# Varying an antibody against a bacterial clan AA aspartic protease

The target is a bacterial clan AA aspartic protease: MGLVTAKIQLKNPRESSLRPVEVEALADSGAVHLCIPKHVQLQLDLDEIDRKEVTLADGSKKKVPYVGPIEVRFKNRVGFTGALVMGDQTLLGAIPMEDMDLVITPRDRKPDINPESPNIATSIVK

The starting antibody Fv, numbered sequentially along each chain, is: VH: EVQLVQSGAEVKKPGESLKISCKGSGYISRRMFIGWVRQMPGKGLEWMGIIIVYFSLTRYSPSFQGQVTISADKSITTAYLQWSSLKASDTAMYYCARFDFSKKKVYWGQGTLVTVSS VL: DIVMTQTPLSSPVTLGQPASISCRSSQSLDELDPNTFLSWLQQRPGQPPRLLIYDISNRASGVPDRFSGSGAGTDFTLKISRVEAEDVGVYYCMQASLDSVTFGGGTKVEIK

Co-folded model of the target and the binder:
Amino acid sequence: MGLVTAKIQLKNPRESSLRPVEVEALADSGAVHLCIPKHVQLQLDLDEIDRKEVTLADGSKKKVPYVGPIEVRFKNRVGFTGALVMGDQTLLGAIPMEDMDLVITPRDRKPDINPESPNIATSIVK
Amino acid sequence: EVQLVQSGAEVKKPGESLKISCKGSGYISRRMFIGWVRQMPGKGLEWMGIIIVYFSLTRYSPSFQGQVTISADKSITTAYLQWSSLKASDTAMYYCARFDFSKKKVYWGQGTLVTVSS
Amino acid sequence: DIVMTQTPLSSPVTLGQPASISCRSSQSLDELDPNTFLSWLQQRPGQPPRLLIYDISNRASGVPDRFSGSGAGTDFTLKISRVEAEDVGVYYCMQASLDSVTFGGGTKVEIK
Repeated sequence: MGLVTAKIQLKNPRESSLRPVEVEALADSGAVHLCIPKHVQLQLDLDEIDRKEVTLADGSKKKVPYVGPIEVRFKNRVGFTGALVMGDQTLLGAIPMEDMDLVITPRDRKPDINPESPNIATSIVK
Repeated sequence: EVQLVQSGAEVKKPGESLKISCKGSGYISRRMFIGWVRQMPGKGLEWMGIIIVYFSLTRYSPSFQGQVTISADKSITTAYLQWSSLKASDTAMYYCARFDFSKKKVYWGQGTLVTVSS
Repeated sequence: DIVMTQTPLSSPVTLGQPASISCRSSQSLDELDPNTFLSWLQQRPGQPPRLLIYDISNRASGVPDRFSGSGAGTDFTLKISRVEAEDVGVYYCMQASLDSVTFGGGTKVEIK
């Protein structure tokens, strides 16, 4: 699977005076959550609302902070979600992609708006 | 089916506190938006504010900012509207409503009548 | 802030005759976020509001086909092709966006 990135905007909806952060996110259908580096959490002044268990590449398990809410924007789509604080790169996982109804198209190899529902944001939480 | 059940009618005196509730059905999602709407006797509908239950993220109408508190308890799928000190002018019917921005629909609670008399 | 201006304020109608209610927004709803929608609500005497029309023109479940909605941009219309006694009440337009919710002032439909 090649590298697929998207320019997204992240905002803390509780802090209207903070500027949104524009990041290049790696679209990663193998990840579940939005993941952000620590410096993004600090820049957006995001509060920890939970801790979530993740499985690392070596099979071990670790609890990491889950922070939010985060307003995520891509093109004309918007979603509200939390993020895992881990790693050094923003990852756009399945949950934020489903919340914004995004798909990875084979021809463009980029995330894009689902053409069957271009103006409808959906979210699924289990 | 989306159902909203509000707490019962209240008769209060000026200066008393009050917290009324709006309990939703179904699973909590990150997109569960509950709004509060006031209708004064013989008047129209006024938007008070909205909350995303999962995040307790609130936005108030400017007219109601600082006048009421909107909160939620996601563990029981419930939103609240609260006054620290009621006034006679708070006498009204209060509705909660669930906004489904995905289906572009709104679902209404049955209303809670609040009467504040000296 | 979006202002929703609703006319007329009162619509006395003879049974079986049409009624038409207008709603104008201060800003085109097409310029707001894509989650924005316009609804028509019916409030019968002594009852909570009821969703009548969602997203401009779609009838909610159980709403008779004599109700229709139309419009775009800043101008929206609710029509009742043949007013029946059960249609008495107050009708509101409502815009909802992620930033705010706004109601029209209401139109009272009554039988003359």

All structures and outcomes here are computed predictions, untested by experiment.

## Round 1

On the heavy chain (H:, with L: for light and no prefix for the target), the changes are H:isoleucine 28 to threonine and H:serine 102 to glycine. H:Ile28 grazes Val125, and H:Ser102 hydrogen-bonds to the Ala121 backbone.

Predicted affinity is roughly retained, and the parent sequence, the best so far, stays. Neither replacement makes steady contact, suggesting the old contacts contribute little.

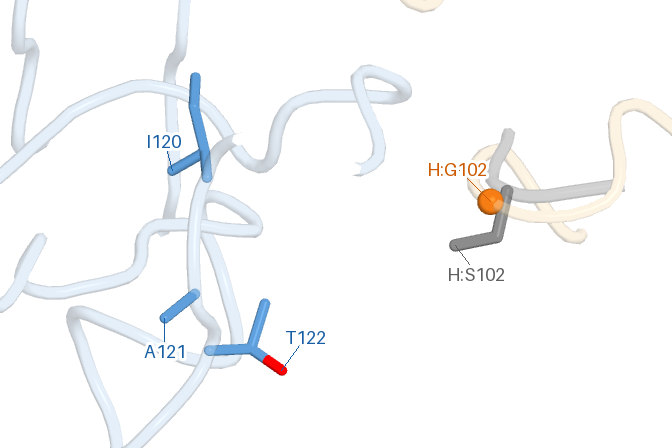
H:serine 102 to glycine near Ile120 and Ala121, with the old side chain gray, the new orange and target residues blue. Here and below, any dashes link polar atoms that lie close in one sampled model; the discussion ignores those that don't recur across predictions.

## Round 2

Next come H:isoleucine 52 to leucine and H:serine 102 to asparagine. The old residues touch Phe80 and Ala121, respectively.

In modelled binding, the advantage goes to the variant, which becomes the parent sequence. The pose shifts, with H:Leu52 still on Phe80. H:Asn102 lies against Arg77 and hydrogen-bonds to the Val78 backbone, while L:Asn35 gains bonds to Arg73 and the Asn76 backbone. Amides pair well with exposed backbone, which may help, though neither change is tested alone.

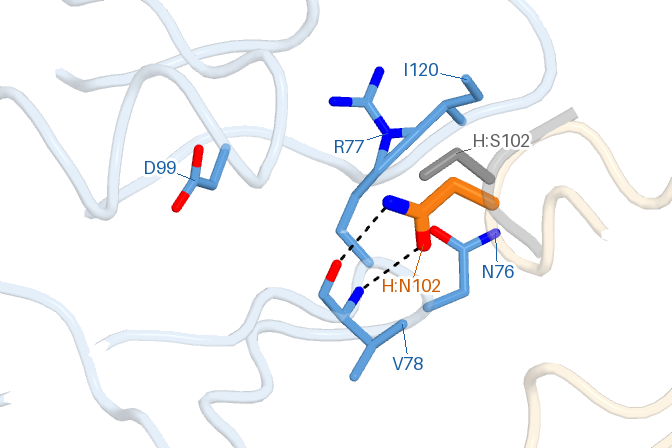
H:serine 102 to asparagine near Arg77 and Val78, with the old binder laid onto the new pose.

## Round 3

This round pairs H:phenylalanine 55 to tyrosine with L:leucine 98 to tyrosine. H:Phe55 rests on Pro69, Phe80 and Thr81; L:Leu98 skims Glu71, Arg73, Val78 and Phe80.

Per the model, the pair probably impairs recognition. H:Tyr55 adds backbone hydrogen bonds with Arg14 and Gly82, and L:Tyr98 settles against Val78 and Phe80, but L:Asn35 loses its Arg73 bond. Accommodating the larger, more polar groups may cost more than it returns.

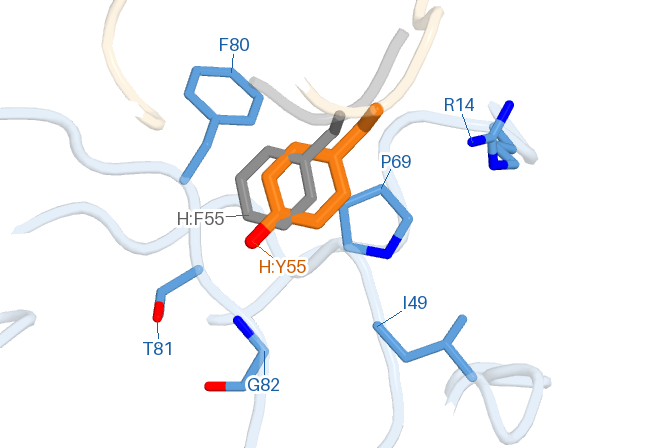
H:phenylalanine 55 to tyrosine near Pro69, Phe80 and Gly82.

## Round 4

The changes are H:arginine 31 to lysine and L:tyrosine 54 to asparagine. H:Arg31 touches Gly79 and hydrogen-bonds to the Asp99 backbone; framework residue L:Tyr54 has no steady contact.

Interaction is predicted to be strongly favoured, and both changes enter the parent sequence. H:Lys31 sits against Asp99, H:Arg30 gains a salt bridge to it, and H:Leu57 and L:Leu98 close onto Phe80 and Val78, respectively. A better fit around the acidic Asp99 is plausible, but L:Asn54 could contribute despite making no steady contact.

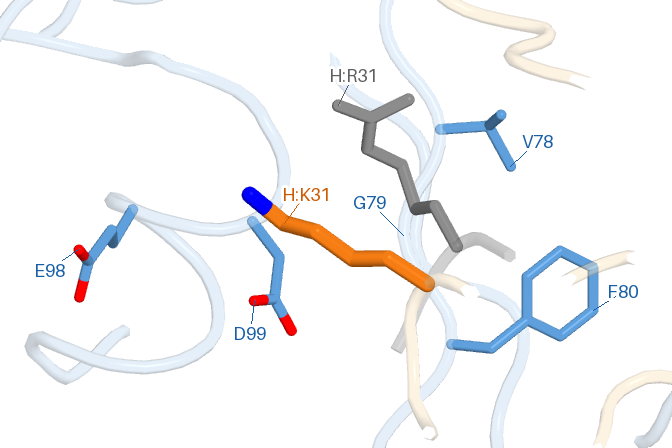
H:arginine 31 to lysine near Gly79 and Asp99.

## Round 5

H:lysine 31 to serine accompanies L:leucine 98 to proline. The lysine touches Asp99, the leucine Val78 and Phe80.

The computed binding outlook is likely neutral, so the parent sequence stays. H:Ser31 hydrogen-bonds to Asp99 and the Phe80 backbone, and H:Ser29 also bonds to Asp99. These may offset the lost H:Arg30 salt bridge and looser packing around Phe80, which L:Pro98 only brushes.

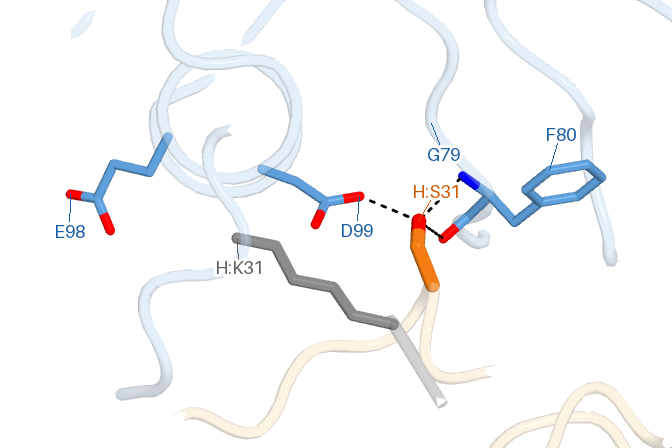
H:lysine 31 to serine near Phe80 and Asp99.

## Round 6

Here the changes are H:arginine 30 to asparagine and H:leucine 57 to isoleucine. H:Arg30 pairs with Asp99; H:Leu57 contacts Pro13, Arg14 and Phe80.

The variant is expected to bind much less tightly. H:Asn30 trades the salt bridge for a hydrogen bond to the Phe80 backbone, and H:Ile57 keeps Pro13 but leaves Arg14 and Phe80 for Pro69. Lost charge or altered branching could be responsible.

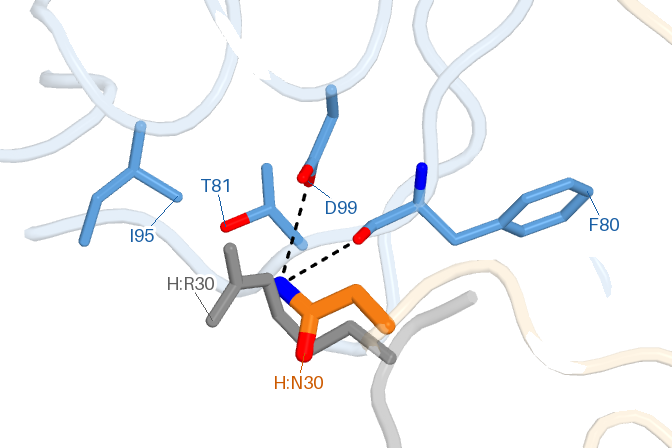
H:arginine 30 to asparagine near Phe80 and Asp99.

## Round 7

H:phenylalanine 55 to glutamine joins H:lysine 103 to tyrosine. The ring nestles among Ile49, Pro69, Phe80 and Thr81, while the lysine lies along Asn119 and Ile120.

Predicted affinity is greatly diminished. H:Gln55 hydrogen-bonds to the Phe80 backbone but loses Ile49 and Thr81; H:Tyr103 bonds to the target's Asp101 and Asn119. The H:Arg30–Asp99 and L:Asp33–Arg73 salt bridges disappear. The new bonds apparently cannot replace the lost packing and charge pairing.

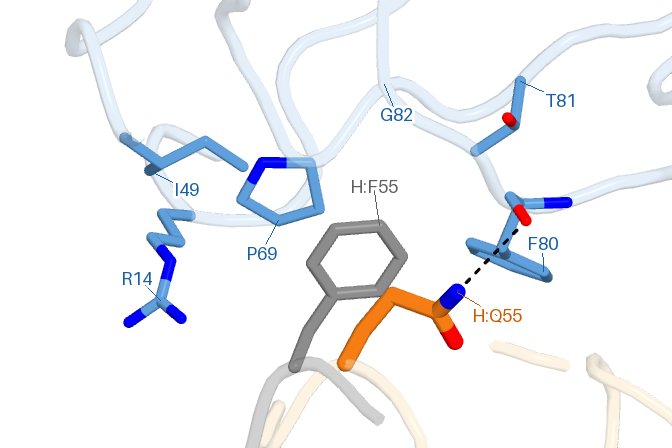
H:phenylalanine 55 to glutamine near Ile49, Pro69 and Phe80.

## Round 8

This variant carries H:arginine 30 to proline and H:phenylalanine 33 to histidine. The old residues engage Asp99 and Phe80, respectively.

Against the parent sequence, modelled binding is about a tie, and neither change is kept. H:Pro30 has no steady contact, but H:His33 stays on Phe80 and H:Lys31 takes over the Asp99 salt bridge, which may explain the tolerance.

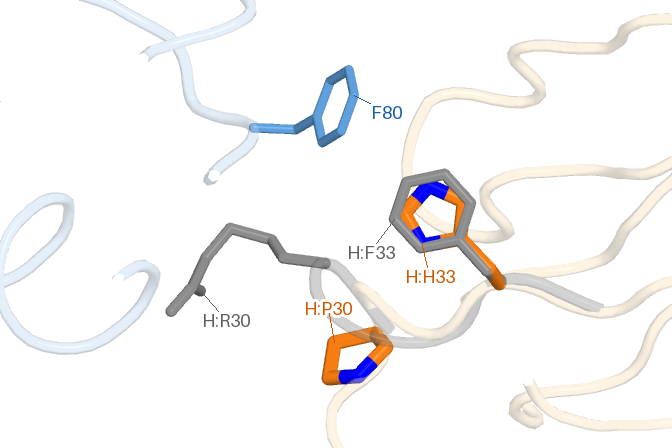
H:arginine 30 to proline and H:phenylalanine 33 to histidine with Phe80, the old binder laid onto the new pose.

## Round 9

Next are H:phenylalanine 55 to asparagine and H:lysine 103 to methionine. The ring covers the patch around Pro69, and the lysine touches Asn119 and Ile120.

Per the model, recognition is probably severely impaired. The variant cannot be placed reliably, so contacts offer no explanation.

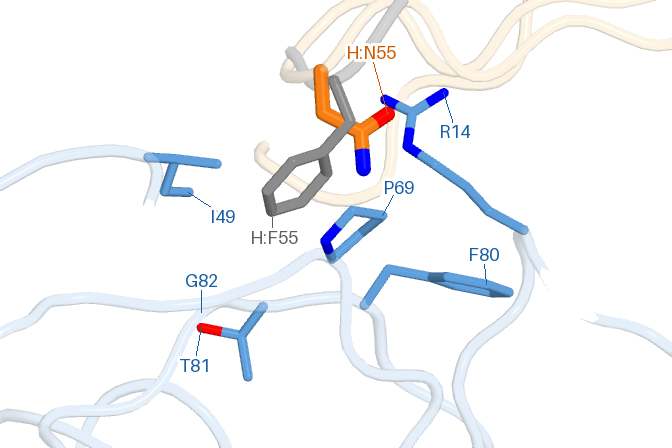
H:phenylalanine 55 to asparagine near Pro69 and Phe80, with the variant laid onto the parent's pose.

## Round 10

The changes are H:lysine 31 to glutamate and H:asparagine 102 to tryptophan. H:Lys31 touches Asp99; H:Asn102 holds Arg77 and the Val78 backbone.

Interaction is predicted to be disfavoured. In a shifted pose, H:Trp102 spreads over Arg77, Val78, Met100 and Ala121 without the backbone bond. H:Glu31 contacts Gly79 and Phe80 but brings negative charge near Asp99, which loses its salt bridge. Repulsion and bulk may both contribute.

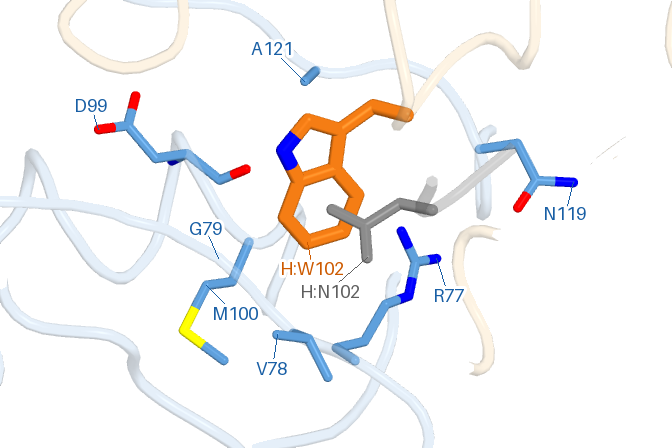
H:asparagine 102 to tryptophan near Arg77, Val78 and Met100.

## Round 11

H:phenylalanine 55 to methionine comes with L:asparagine 35 to glutamate. The ring spans Ile49, Pro69, Phe80 and Thr81; L:Asn35 bonds to Arg73 and Asn76 and touches Val78.

The pair is expected to leave the antibody binding far less tightly. H:Met55 loses Ile49 and Phe80, and L:Glu35 makes only a salt bridge with Arg73. A flexible chain may cover less than a ring, and charge may not replace the amide's contacts.

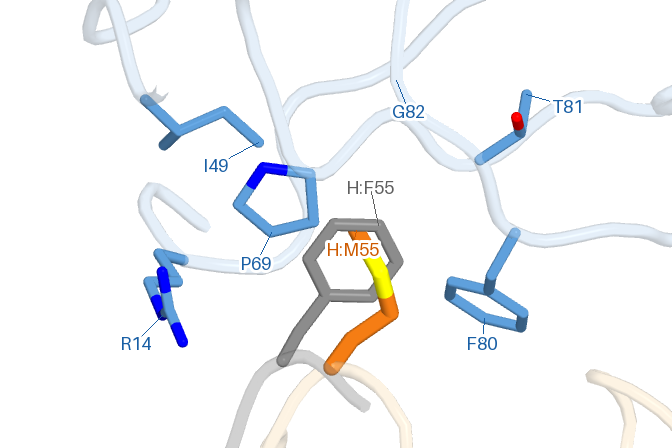
H:phenylalanine 55 to methionine near Pro69 and Thr81.

## Round 12

This round combines H:arginine 30 to leucine and H:arginine 59 to tyrosine. The first arginine pairs with Asp99; the second hydrogen-bonds to the Pro13 backbone.

The computed binding outlook is strongly negative. H:Leu30 merely grazes Thr81, and H:Tyr59 brushes Pro13. Losing these polar anchors without compensation is the likely cost.

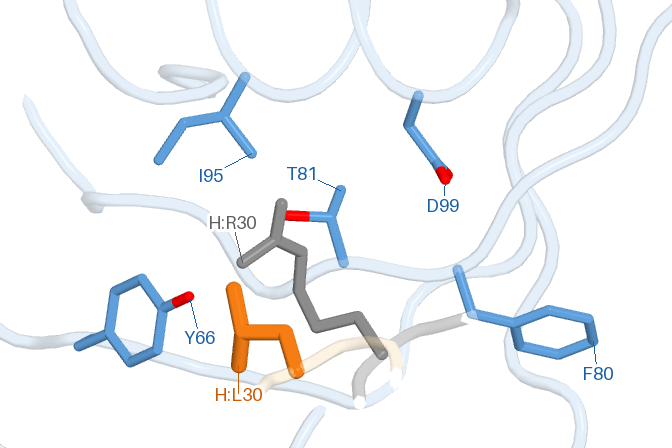
H:arginine 30 to leucine near Thr81 and Asp99.

## Round 13

H:phenylalanine 55 to tyrosine returns, with H:arginine 59 to leucine. The old residues hold the Pro69 patch and the Pro13 backbone, respectively.

Predicted affinity falls sharply. H:Tyr55 bonds to the Gly82 backbone but leaves Ile49, H:Leu59 has no steady contact, and L:Asp33 loses its salt bridge. Alongside round 12, this suggests H:Arg59 matters, without isolating it.

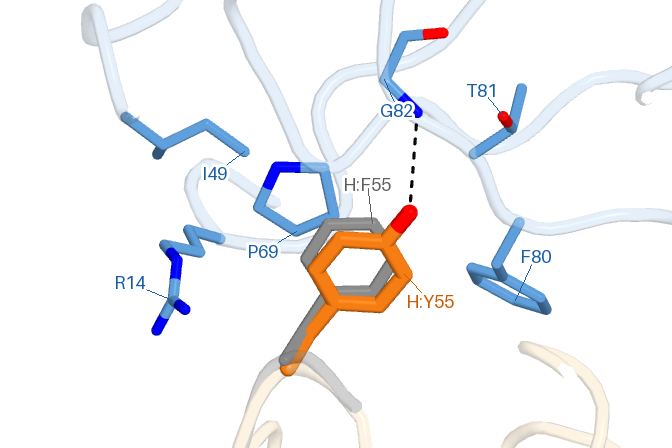
H:phenylalanine 55 to tyrosine near Ile49 and Gly82.

## Round 14

Now H:arginine 30 to proline accompanies H:leucine 52 to asparagine. The arginine pairs with Asp99, and the leucine leans on Phe80.

Modelled binding gives the parent sequence a large advantage. Both replacements only skim the target, and L:Asn35 loses its hydrogen bonds. Proline is tolerated in round 8, so suspicion falls on the polar H:Asn52 beside Phe80, although this time H:Lys31 supplies no substitute salt bridge.

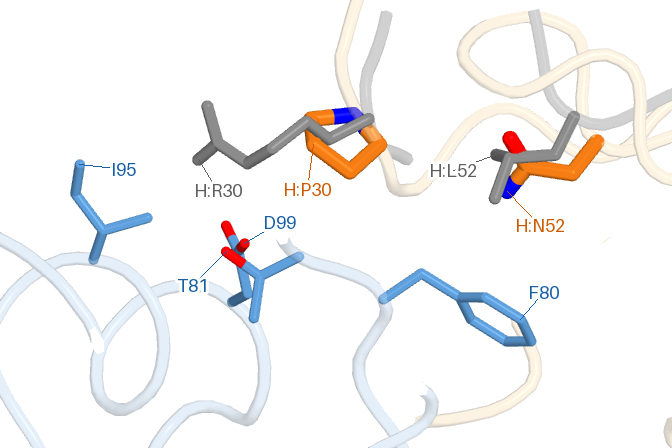
H:arginine 30 to proline and H:leucine 52 to asparagine near Phe80 and Asp99.

## Round 15

The changes are H:leucine 57 to aspartate and L:asparagine 35 to tyrosine. H:Leu57 touches Pro13, Arg14 and Phe80; L:Asn35 engages Arg73, Asn76 and Val78.

The model suggests greatly impaired recognition. No dependable pose emerges, so a penalty from charge beside Phe80 or bulk beside Asn76 remains conjecture.

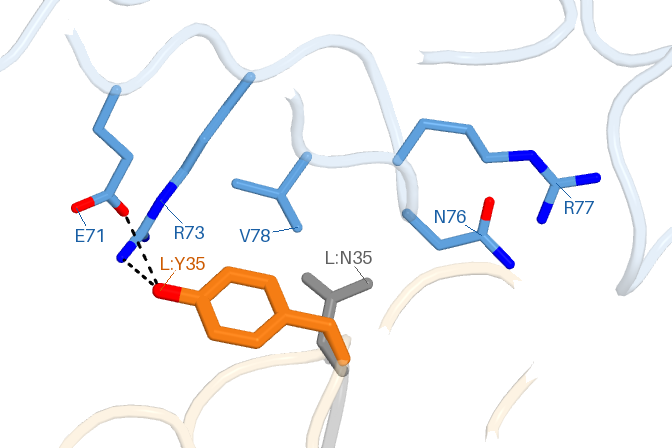
L:asparagine 35 to tyrosine near Arg73, Asn76 and Val78.

## Round 16

H:asparagine 102 to aspartate joins H:lysine 103 to isoleucine. The asparagine contacts Arg77 and Val78, the lysine Asn119 and Ile120.

Interaction is predicted to be strongly disfavoured. Both replacements only brush the region around Asn119, and H:Lys31 and L:Asn35 lose contacts too. Aspartate lacks the amide's hydrogen-bond donor, which may explain the release of Val78.

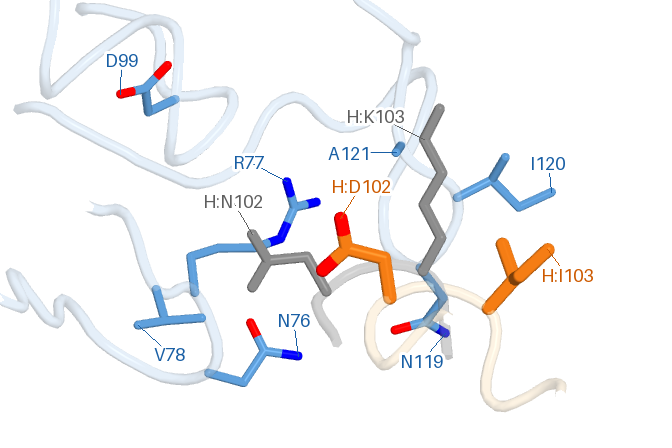
H:asparagine 102 to aspartate and H:lysine 103 to isoleucine near Val78, Asn119 and Ile120.

## Round 17

This variant has H:phenylalanine 55 to glutamine and H:lysine 103 to glutamine. The old residues cover the Pro69 patch and the Asn119 loop, respectively.

Binding is expected to be far less tight. H:Gln55 bonds to the Phe80 backbone but loses Arg14, Ile49 and Thr81, while H:Gln103 makes only glancing contacts. As in round 7, thinner packing and broken salt bridges to Asp99 and Arg73 are plausible causes.

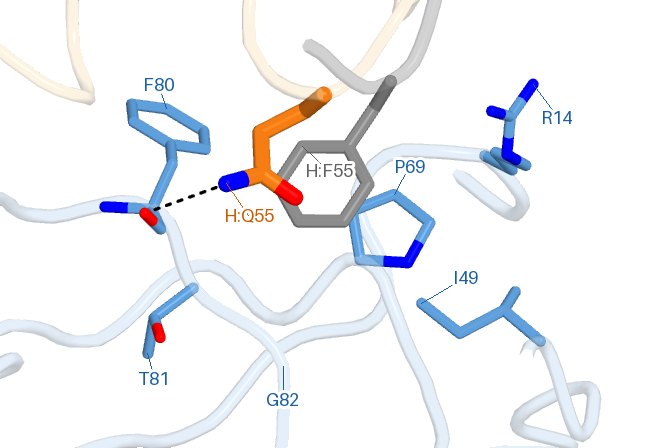
H:phenylalanine 55 to glutamine near Arg14, Pro69 and Phe80.

## What this target wants

The best design comes from round 4 and is predicted to bind far better than the start. It carries H:Lys31, H:Leu52, H:Asn102 and L:Asn54: VH: EVQLVQSGAEVKKPGESLKISCKGSGYISRKMFIGWVRQMPGKGLEWMGIILVYFSLTRYSPSFQGQVTISADKSITTAYLQWSSLKASDTAMYYCARFDFNKKKVYWGQGTLVTVSS VL: DIVMTQTPLSSPVTLGQPASISCRSSQSLDELDPNTFLSWLQQRPGQPPRLLINDISNRASGVPDRFSGSGAGTDFTLKISRVEAEDVGVYYCMQASLDSVTFGGGTKVEIK

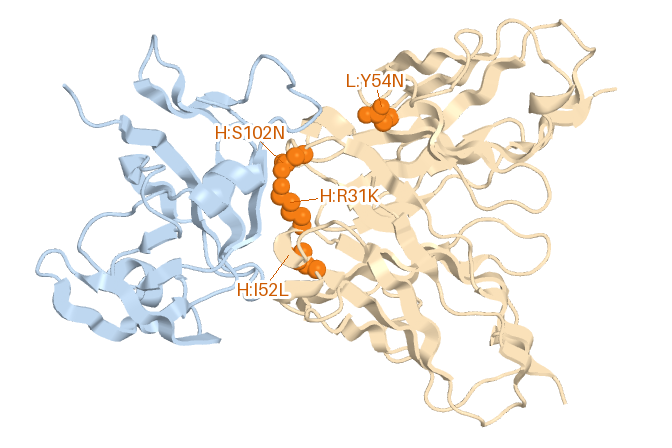
The final complex, target pale blue and binder pale orange, with side chains that differ from the start as orange spheres.

Because changes come in pairs, individual preferences are inferences. The predictions favour nonpolar cover around the strand residue Phe80, supplied by H:Phe33, H:Leu52, H:Phe55, H:Leu57 and L:Leu98. Phenylalanine looks especially suited to H:55, since every variant replacing it fares worse.

Around that core, they favour asparagines at H:102 and L:35 for backbone hydrogen bonds, H:Arg59 reaching Pro13, H:Lys103 along the Asn119 loop, and L:Asp33 opposite Arg73. Asp99 appears to want a positive partner at H:30 or H:31, though serine hydrogen bonds may substitute.

The models argue against negative charge beside Asp99, small polar residues at H:52, H:55 or H:57, and new hydrogen bonds bought by giving up the H:Phe55 ring.